Antibody mutations against the BAZ1A bromodomain

The target is the bromodomain of human BAZ1A, a chromatin-remodelling subunit also called ACF1.

Target sequence: GGVHELSAFEQLVVELVRHDDSWPFLKLVSKIQVPDYYDIIKKPIALNIIREKVNKCEYKLASEFIDDIELMFSNCFEYNPRNTSEAKAGTRLQAFFHIQAQKL

Starting antibody Fv: VH: QVQLQESGPGLVKPSQTLSLTCTVSGYSISSGYYWHWIRQHPGKGLEWIGSIHRSGDTDYNPSLKSLVTISADTSKNQFSLKLSSVTAADTAVYYCARTDYYWSSHRYGMDVWGQGTTVTVSS VL: DIQMTQSPSSVSASVGDRVTITCKASQSISSYVAWYQQKPGKAPEPLIYDASSLESGVPSRFSGSGSGTDFTLTISSLQPEDFATYYCQQFYSTPYTFGQGTKLEIK

The predicted pose of the binder on its target:
């Protein structure tokens, strides 16, 4: 991961945040609104945290960055049944991510 | 301002296909998040029929089984409902509605509704 | 399917009264609830989204609260134009079900 990869990670995160299906993923899930979430999901992550890790140069390999984004989607699908609004958003955003990641 | 207007025949015979169109003005349907069909039976509450996402993905109420098709025509700024094999139980006021795009916050609720169109299924 | 149970089915109240309408979901649905007002012969009008956020142009006497399974719509001081039927709707999962409605009548 050189400077060009870190710039590409930032660009991709910005595109994810701007997507209209990013709303479930912008911040960590509220324990008040979803009391059992953290009993089920053991490695919580969200776009604001991933963006901070990019800004602090915490990703050494592209695979580490990709793994965090995929973890974010995997958490969504583990917690949420497929007919939920969050899972539908996750499915569309993940498809968008896969397209954008090819362009890196 | 955004306006939604339902159109279609008010009387449909049993076993026929009910076809309704929602015409959107003052807003591009490609800019919205979800576009919905809802109905209200005489003297009763509201029933969600289905929705189409701006990507073209659709979701339908399982209670209508395979009878429903929702589609969009972005060049005409319209989206449509087809409900096949209708019976008297499909007599209702039919509404179209929008869930708006709001990239910085949650998208819940139907923030703009059409005026509704009455459909009677009768011999 | 998620059932949304409203109570009461109807309420008679006077101008100036405080009214609370409740909506109970058959399972936890986070804050994914909207509230609508419907006057006779008219389409529903949005009031509240995301359980507690007011739609644009809605008077501040309307408020929403709750998360999980128990949600409320409160009108702090009824006005003549508030006599209508009120519906909640969940957006947690398809089918996006409505409550049965609460008719608010003048008395």
């Amino acid at each position: 991961g050189g400077v060009h990869e870190l710039s590409a990670f930032e660009q991709l995160v910005v595109e994810l945040v701007r997507h209209d299906d990013s709303w479930p993923f912008l911040k960590l899930v509220s324990k008040i609104q979803v009391p059992d979430y953290y009993d089920i999901i053991k490695k919580p992550i969200a776009l604001n945290i991933i963006r901070e890790k990019v800004n602090k140069c915490e990703y050494k390999l592209a695979s580490e960055f990709i793994d965090d984004i995929e973890l974010m989607f995997s958490n969504c699908f583990e917690y949420n049944p497929r007919n939920t609004s969050e899972a539908k958003a996750g499915t569309r955003l993940q498809a968008f991510f896969h397209i954008q990641a090819q362009k890196l | 301002q955004v306006q939604l207007q339902e159109s279609g025949p008010g009387l449909v015979k049993p076993s026929q296909t009910l076809s309704l169109t929602c015409t959107v003005s003052g807003y591009s349907i490609s800019s919205g998040y979800y576009w919905h069909w809802i109905r209200q039976h005489p003297g009763k509450g509201l029933e969600w029929i289905g929705s189409i996402h701006r990507s073209g993905d659709t979701d339908y109420n399982p209670s209508l089984k395979s009878l429903v098709t929702i589609s969009a025509d972005t060049s005409k700024n319209q989206f449509s409902l087809k409900l096949s094999s209708v019976t008297a139980a499909d007599t209702a006021v039919y509404y179209c509605a929008r869930t708006d795009y709001y990239w910085s916050s949650h998208r819940y609720g139907m923030d703009v509704w059409g005026q509704g169109t009455t459909v009677t299924v009768s011999s | 399917d998620i059932q949304m149970t409203q109570s009461p089915s109807s309420v008679s109240a006077s101008v100036g009264d405080r009214v609370t309408i409740t909506c109970k979901a058959s399972q936890s649905i986070s804050s994914y609830v909207a509230w609508y007002q419907q006057k006779p012969g008219k389409a529903p009008e949005p009031l509240i989204y995301d359980a507690s956020s007011l739609e644009s142009g809605v008077p501040s006497r309307f408020s929403g609260s709750g998360s999980g399974t128990d949600f409320t719509l409160t009108i702090s001081s009824l006005q003549p134009e508030d006599f209508a039927t009120y519906y909640c709707q969940q957006f947690y999962s398809t089918p996006y079900t409505f409550g049965q409605g609460t008719k608010l009548e003048i008395k």

The site spans helices and loops, mainly from Val17 to Leu26 and from Tyr79 to Arg92, along with Val34. Initially, VH meets target Asp20, Asp21, Trp23, Lys88 and Arg92, while VL meets Asn83 through Glu86. Antibody residues are labelled VH or VL and numbered sequentially along each chain; unlabelled residues belong to the target. All structures and outcomes here are computed predictions, not measurements.

What happens with VH histidine 53 to tyrosine and VH serine 104 to glycine?

Result: Predicted affinity falls sharply, and the starting design remains the parent sequence. VH His53, in CDR-H2, hydrogen-bonds to Arg92 and rests against it, while VH Ser104, in CDR-H3, has no stable contact. The candidate cannot be placed reliably on the target, so neither mutation can be singled out.

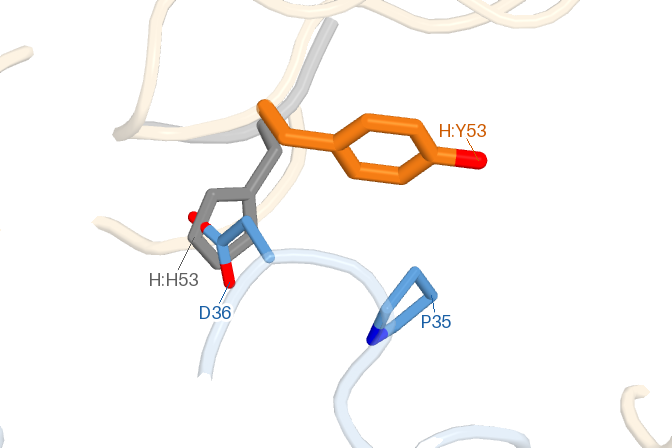
VH histidine 53 to tyrosine near Pro35 and Asp36, with the old binder overlaid on the new pose (old side chain gray, new orange, target blue). The close-ups each come from a single predicted structure, whose polar contacts are dashed; the discussion ignores those that don't recur across predictions.

How does VH serine 104 to glycine fare alongside VL glutamine 27 to glutamate?

Result: The pair is predicted to be strongly deleterious and is dropped. Neither original residue holds the target steadily, and the candidate's position is uncertain, so contacts offer no explanation.

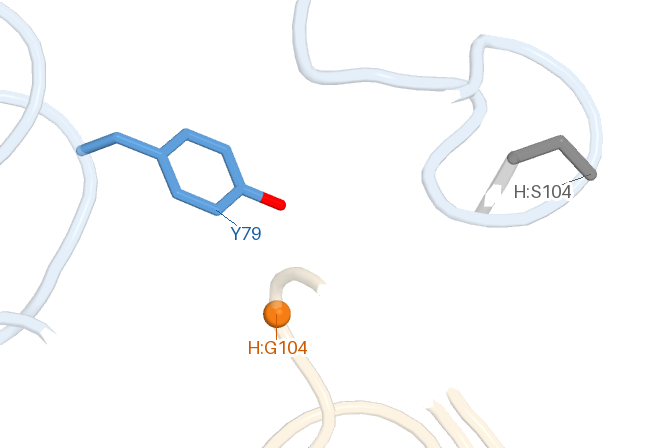
VH serine 104 to glycine near Tyr79, with the old binder overlaid on the new pose.

What about VH serine 104 to glycine, VL serine 30 to arginine and VL phenylalanine 91 to tryptophan?

Result: Computed binding goes up, and this candidate becomes the parent sequence. In CDR-L1, VL Ser30 only grazes Gln33 and Val34, whereas the longer, positive arginine lies against Val34 and Glu86, hydrogen-bonds to Asn80 and forms a salt bridge with Glu86. VL Trp91 keeps a backbone hydrogen bond to Ser85, and VH Gly104 brushes Trp23 and Leu26. Elsewhere, VH Trp103 gains a hydrogen bond to the Val17 backbone, and VL Tyr32 meets Trp23. The arginine is a plausible contributor, but the three mutations share the credit.

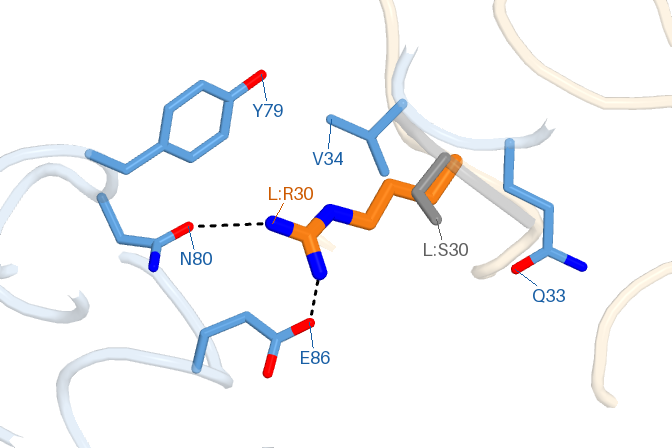
VL serine 30 to arginine, with Gln33, Val34, Tyr79, Asn80 and Glu86.

What follows from VH tyrosine 101 to phenylalanine and VL serine 93 to alanine?

Result: The pair is predicted to be neutral, and the parent sequence stays. Each loses a hydroxyl but keeps its packing, VH Phe101 against Asp20 and VL Ala93 against Asn83 and Thr84, suggesting that neither hydroxyl is essential. Elsewhere, packing against Asp20 and Lys88 is gained, while a Trp23 contact and the Asn80 hydrogen bond are lost.

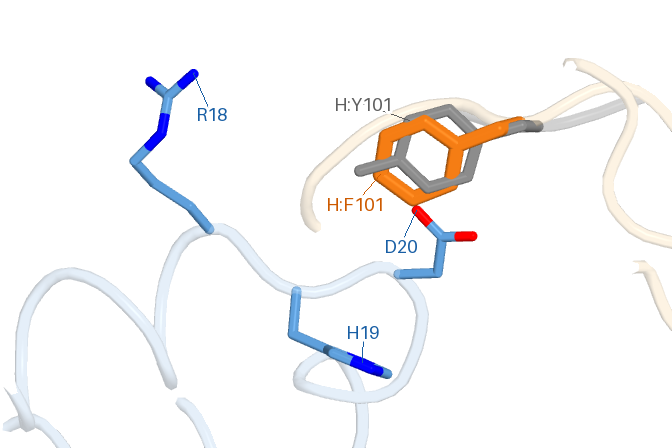
VH tyrosine 101 to phenylalanine, with Arg18, His19 and Asp20.

What if VH tyrosine 101 to phenylalanine comes with VH histidine 106 to phenylalanine?

Result: Predicted affinity falls slightly, so neither is kept. The new CDR-H3 rings still meet Asp20 and Trp23, respectively. However, Arg92 trades hydrogen bonds with VH Tyr34 and VH His53 for a salt bridge with VH Asp57, and VH Tyr33 leaves Asp20, which may account for the small cost.

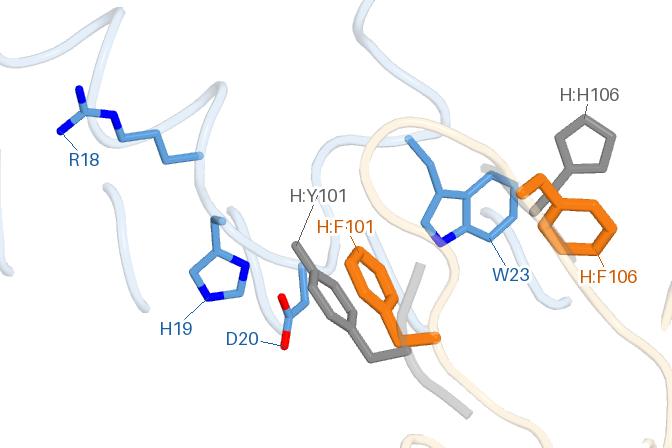
VH tyrosine 101 and histidine 106 to phenylalanine, with Arg18, His19, Asp20 and Trp23.

How do VL serine 31 to threonine and VL tryptophan 91 to phenylalanine compare with the parent sequence?

Result: Computed binding goes down steeply, and the candidate is discarded. VL Thr31 just reaches Gln33, and VL Phe91 retains the backbone bond to Ser85. Yet the antibody shifts: VH His53 loses its hydrogen bond to Arg92, and VH Trp103 loses its bond to Val17 and its packing against Arg18. The larger tryptophan in CDR-L3 may help orient the antibody, though this pair does not isolate it.

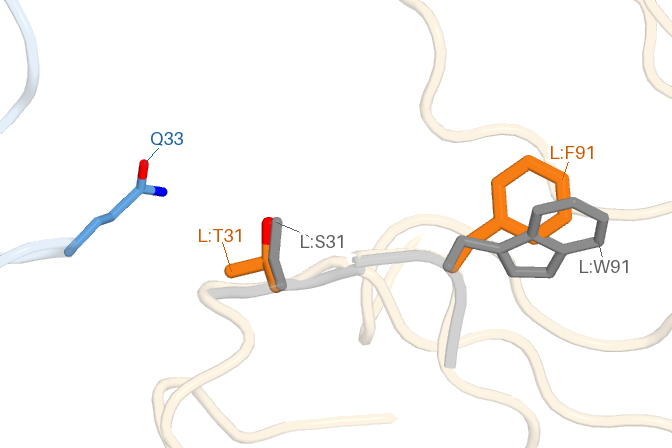
VL tryptophan 91 to phenylalanine and VL serine 31 to threonine, with Gln33.

What is the effect of VH histidine 106 to phenylalanine, VH tyrosine 108 to phenylalanine and VH methionine 110 to leucine?

Result: Predicted affinity rises, and all three enter the parent sequence. Both CDR-H3 rings stay against Trp23, with VH Phe108 also keeping Ser85, while VH position 110 has no steady target contact before or after. VL Tyr32 leaves Trp23. Less polar rings may suit the target's indole, and leucine may support the loop, but no new contact explains the gain.

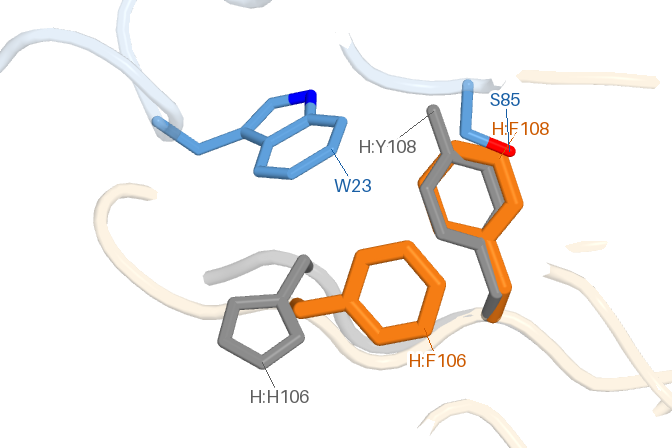
VH tyrosine 108 and histidine 106 to phenylalanine, with Trp23 and Ser85.

What comes of VH serine 105 to threonine, VL serine 31 to threonine and VL serine 93 to alanine?

Result: Computed binding is essentially unchanged, and the parent sequence stands. VH position 105 gives up a faint contact with Trp23, VL Thr31 settles against Gln33, and VL Ala93 preserves the packing against Asn83 and Thr84.

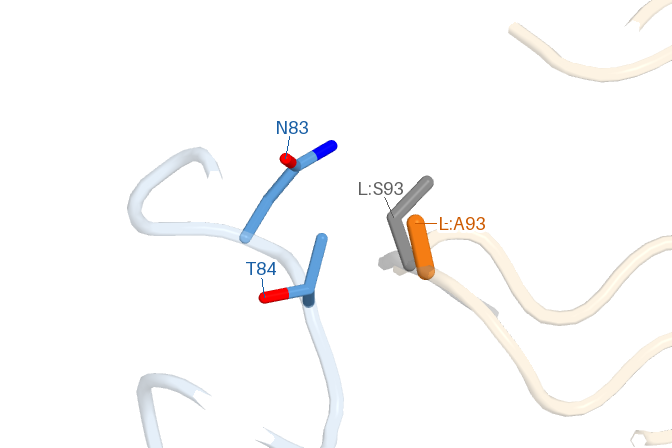
VL serine 93 to alanine, with Asn83 and Thr84.

What does VH tyrosine 34 to aspartate do alone?

Result: It is expected to hurt and is not kept. This CDR-H1 tyrosine hydrogen-bonds to Arg92, whereas aspartate makes no stable contact, probably because it is too short despite its complementary charge. VH Tyr33 picks up a bond to Arg92 and other tyrosines meet Trp23, but VH Asp59 and VH Phe108 lose their packing against Lys88 and Trp23, respectively.

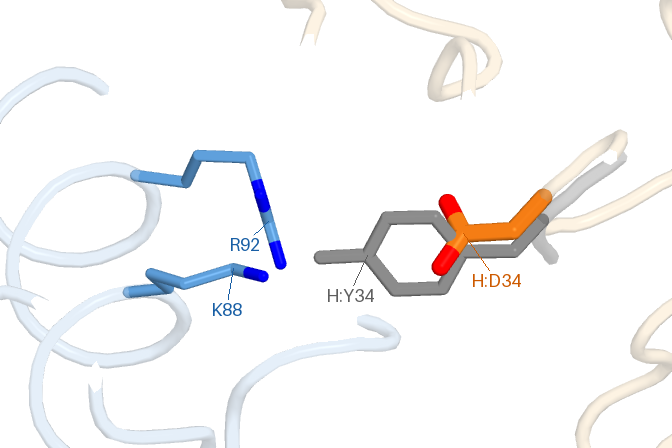
VH tyrosine 34 to aspartate, with Lys88 and Arg92.

How does a candidate with VH serine 105 to threonine, VL serine 31 to threonine and VL glutamate 55 to glutamine fare?

Result: Predicted affinity falls far, leaving the parent sequence in place. Locally, a faint Trp23 contact disappears and a faint Gln33 contact appears, while VL position 55, in CDR-L2, has no steady partner either way. The cost may be indirect: VH Trp103 loses its Val17 bond, and packing against Asp20 and Lys88 is lost, although VH Tyr33 and VH Tyr34 gain contacts.

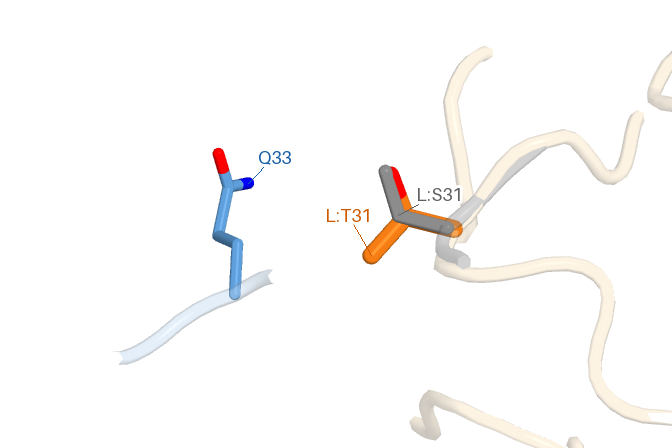
VL serine 31 to threonine, with Gln33.

What about just VH serine 105 to threonine and VL serine 31 to threonine?

Result: These are predicted to be neutral and are not carried forward. The threonines only brush Trp23 and Gln33, respectively. The comparison implicates VL Gln55 in the previous candidate's loss, at least in the company of these threonines.

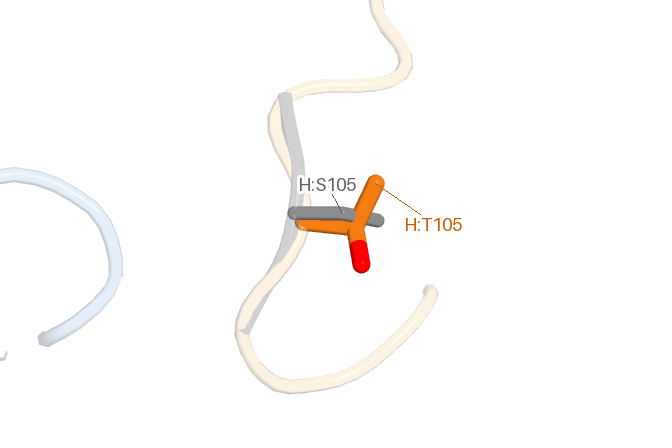
VH serine 105 to threonine, with no target residue close enough to draw.

What happens with VH tyrosine 102 to glutamate, VL glutamate 55 to glutamine and VL serine 93 to alanine?

Result: The set is predicted to be slightly beneficial and becomes the parent sequence. The first two positions make no lasting target contact before or after, and VL Ala93 sits against Asn83 and Thr84 as serine does. Contacts do not explain the gain, and the effect of VL Gln55 appears to depend on the accompanying mutations.

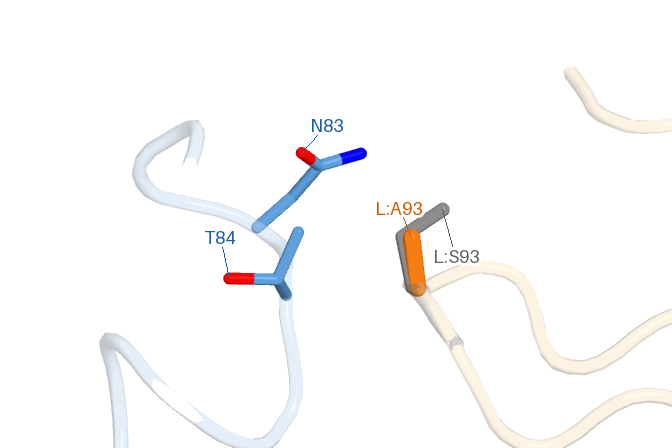
VL serine 93 to alanine, with Asn83 and Thr84.

What follows from VH histidine 53 to lysine, VH glycine 104 to tyrosine and VL tyrosine 92 to threonine?

Result: Computed binding goes down sharply, and the candidate is set aside. In the parent sequence, VH His53 bonds to Arg92, VH Gly104 grazes Trp23 and Leu26, and VL Tyr92 lies against Thr84 while pairing backbones with Ser85. No dependable arrangement emerges for the candidate. Lysine might repel Arg92, tyrosine might crowd the loop, and threonine might lose packing, but these possibilities cannot be separated.

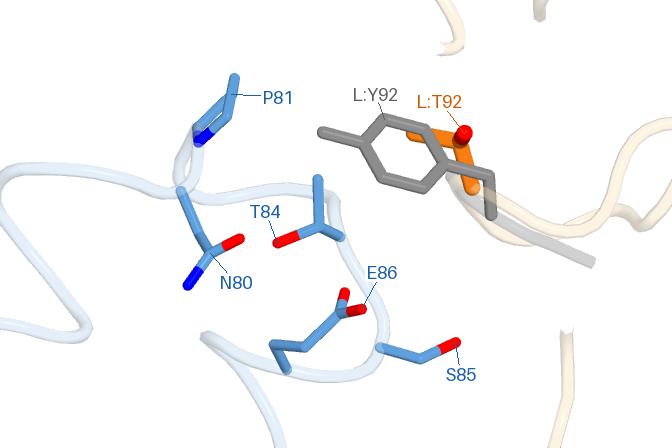
VL tyrosine 92 to threonine, with Asn80, Pro81, Thr84, Ser85 and Glu86.

What do VH leucine 110 to phenylalanine and VL serine 31 to threonine do together?

Result: They are expected to hurt, so the parent sequence is retained. VL Thr31 gains packing against Gln33, but VH Trp103 loses its hold on Val17 and Arg18. VH Phe110 has no steady target contact, so any effect it has probably passes through the shape of CDR-H3.

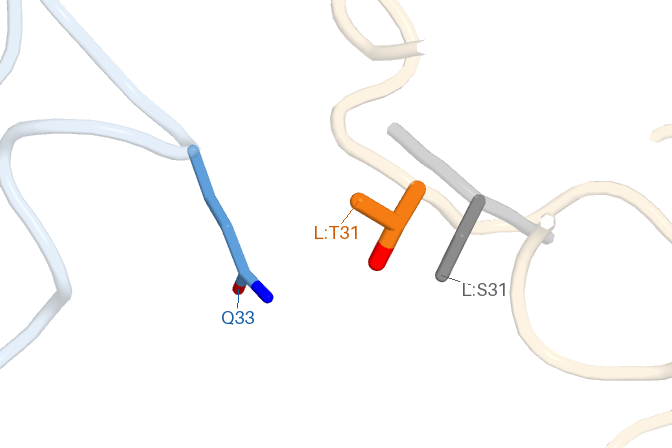
VL serine 31 to threonine, with Gln33.

How about VH leucine 110 to methionine with VL serine 31 to asparagine?

Result: Predicted affinity falls, and neither is adopted. VL Asn31 skims Gln33, and VH Met110 makes no stable contact. Packing is lost at Leu26, Ser85 and Lys88, despite new contacts with Arg92 and Glu86. Leucine may support CDR-H3 better than methionine or phenylalanine, although each comparison includes other mutations.

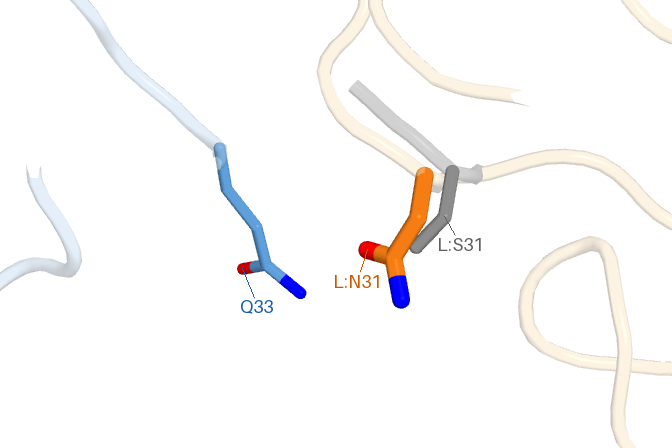
VL serine 31 to asparagine, with Gln33.

The best design overall is the candidate that introduces VH Glu102, VL Gln55 and VL Ala93. It inherits VH Gly104, Phe106, Phe108 and Leu110, plus VL Arg30 and Trp91. Its predicted binding is far better than the starting design's, and its interface is modelled with confidence.

Final sequence: VH: QVQLQESGPGLVKPSQTLSLTCTVSGYSISSGYYWHWIRQHPGKGLEWIGSIHRSGDTDYNPSLKSLVTISADTSKNQFSLKLSSVTAADTAVYYCARTDYEWGSFRFGLDVWGQGTTVTVSS VL: DIQMTQSPSSVSASVGDRVTITCKASQSIRSYVAWYQQKPGKAPEPLIYDASSLQSGVPSRFSGSGSGTDFTLTISSLQPEDFATYYCQQWYATPYTFGQGTKLEIK

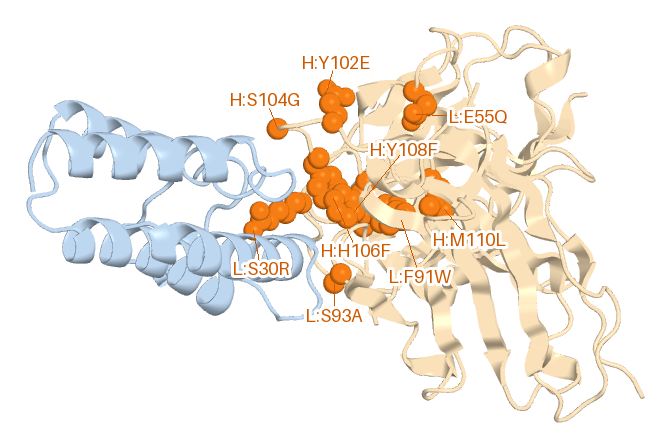
The final complex, with the target pale blue, the antibody pale orange and side chains that differ from the start as orange spheres.

Against this target, the predictions favor an aromatic CDR-H3, with VH Trp103 against Val17, Arg18 and Leu26, and VH Phe106 and Phe108 against Trp23. The favored design pairs opposite charges: VL Arg30 with Glu86, VH Arg54 with Asp20, and VH Asp59 with Lys88. Arg92 instead takes hydrogen bonds with the polar rings of VH Tyr34 and His53. CDR-L3 holds Asn83 through Ser85 largely through backbone bonds, with large rings at VL positions 91 and 92 and a small side chain at VL position 93.

The predictions argue against aspartate at VH position 34 and, less directly, against replacing VH His53, VH Leu110 or VL Trp91. Reaching for Gln33 from VL position 31 brings no evident gain, and combinations that loosen VH Trp103 from the target consistently lower computed binding.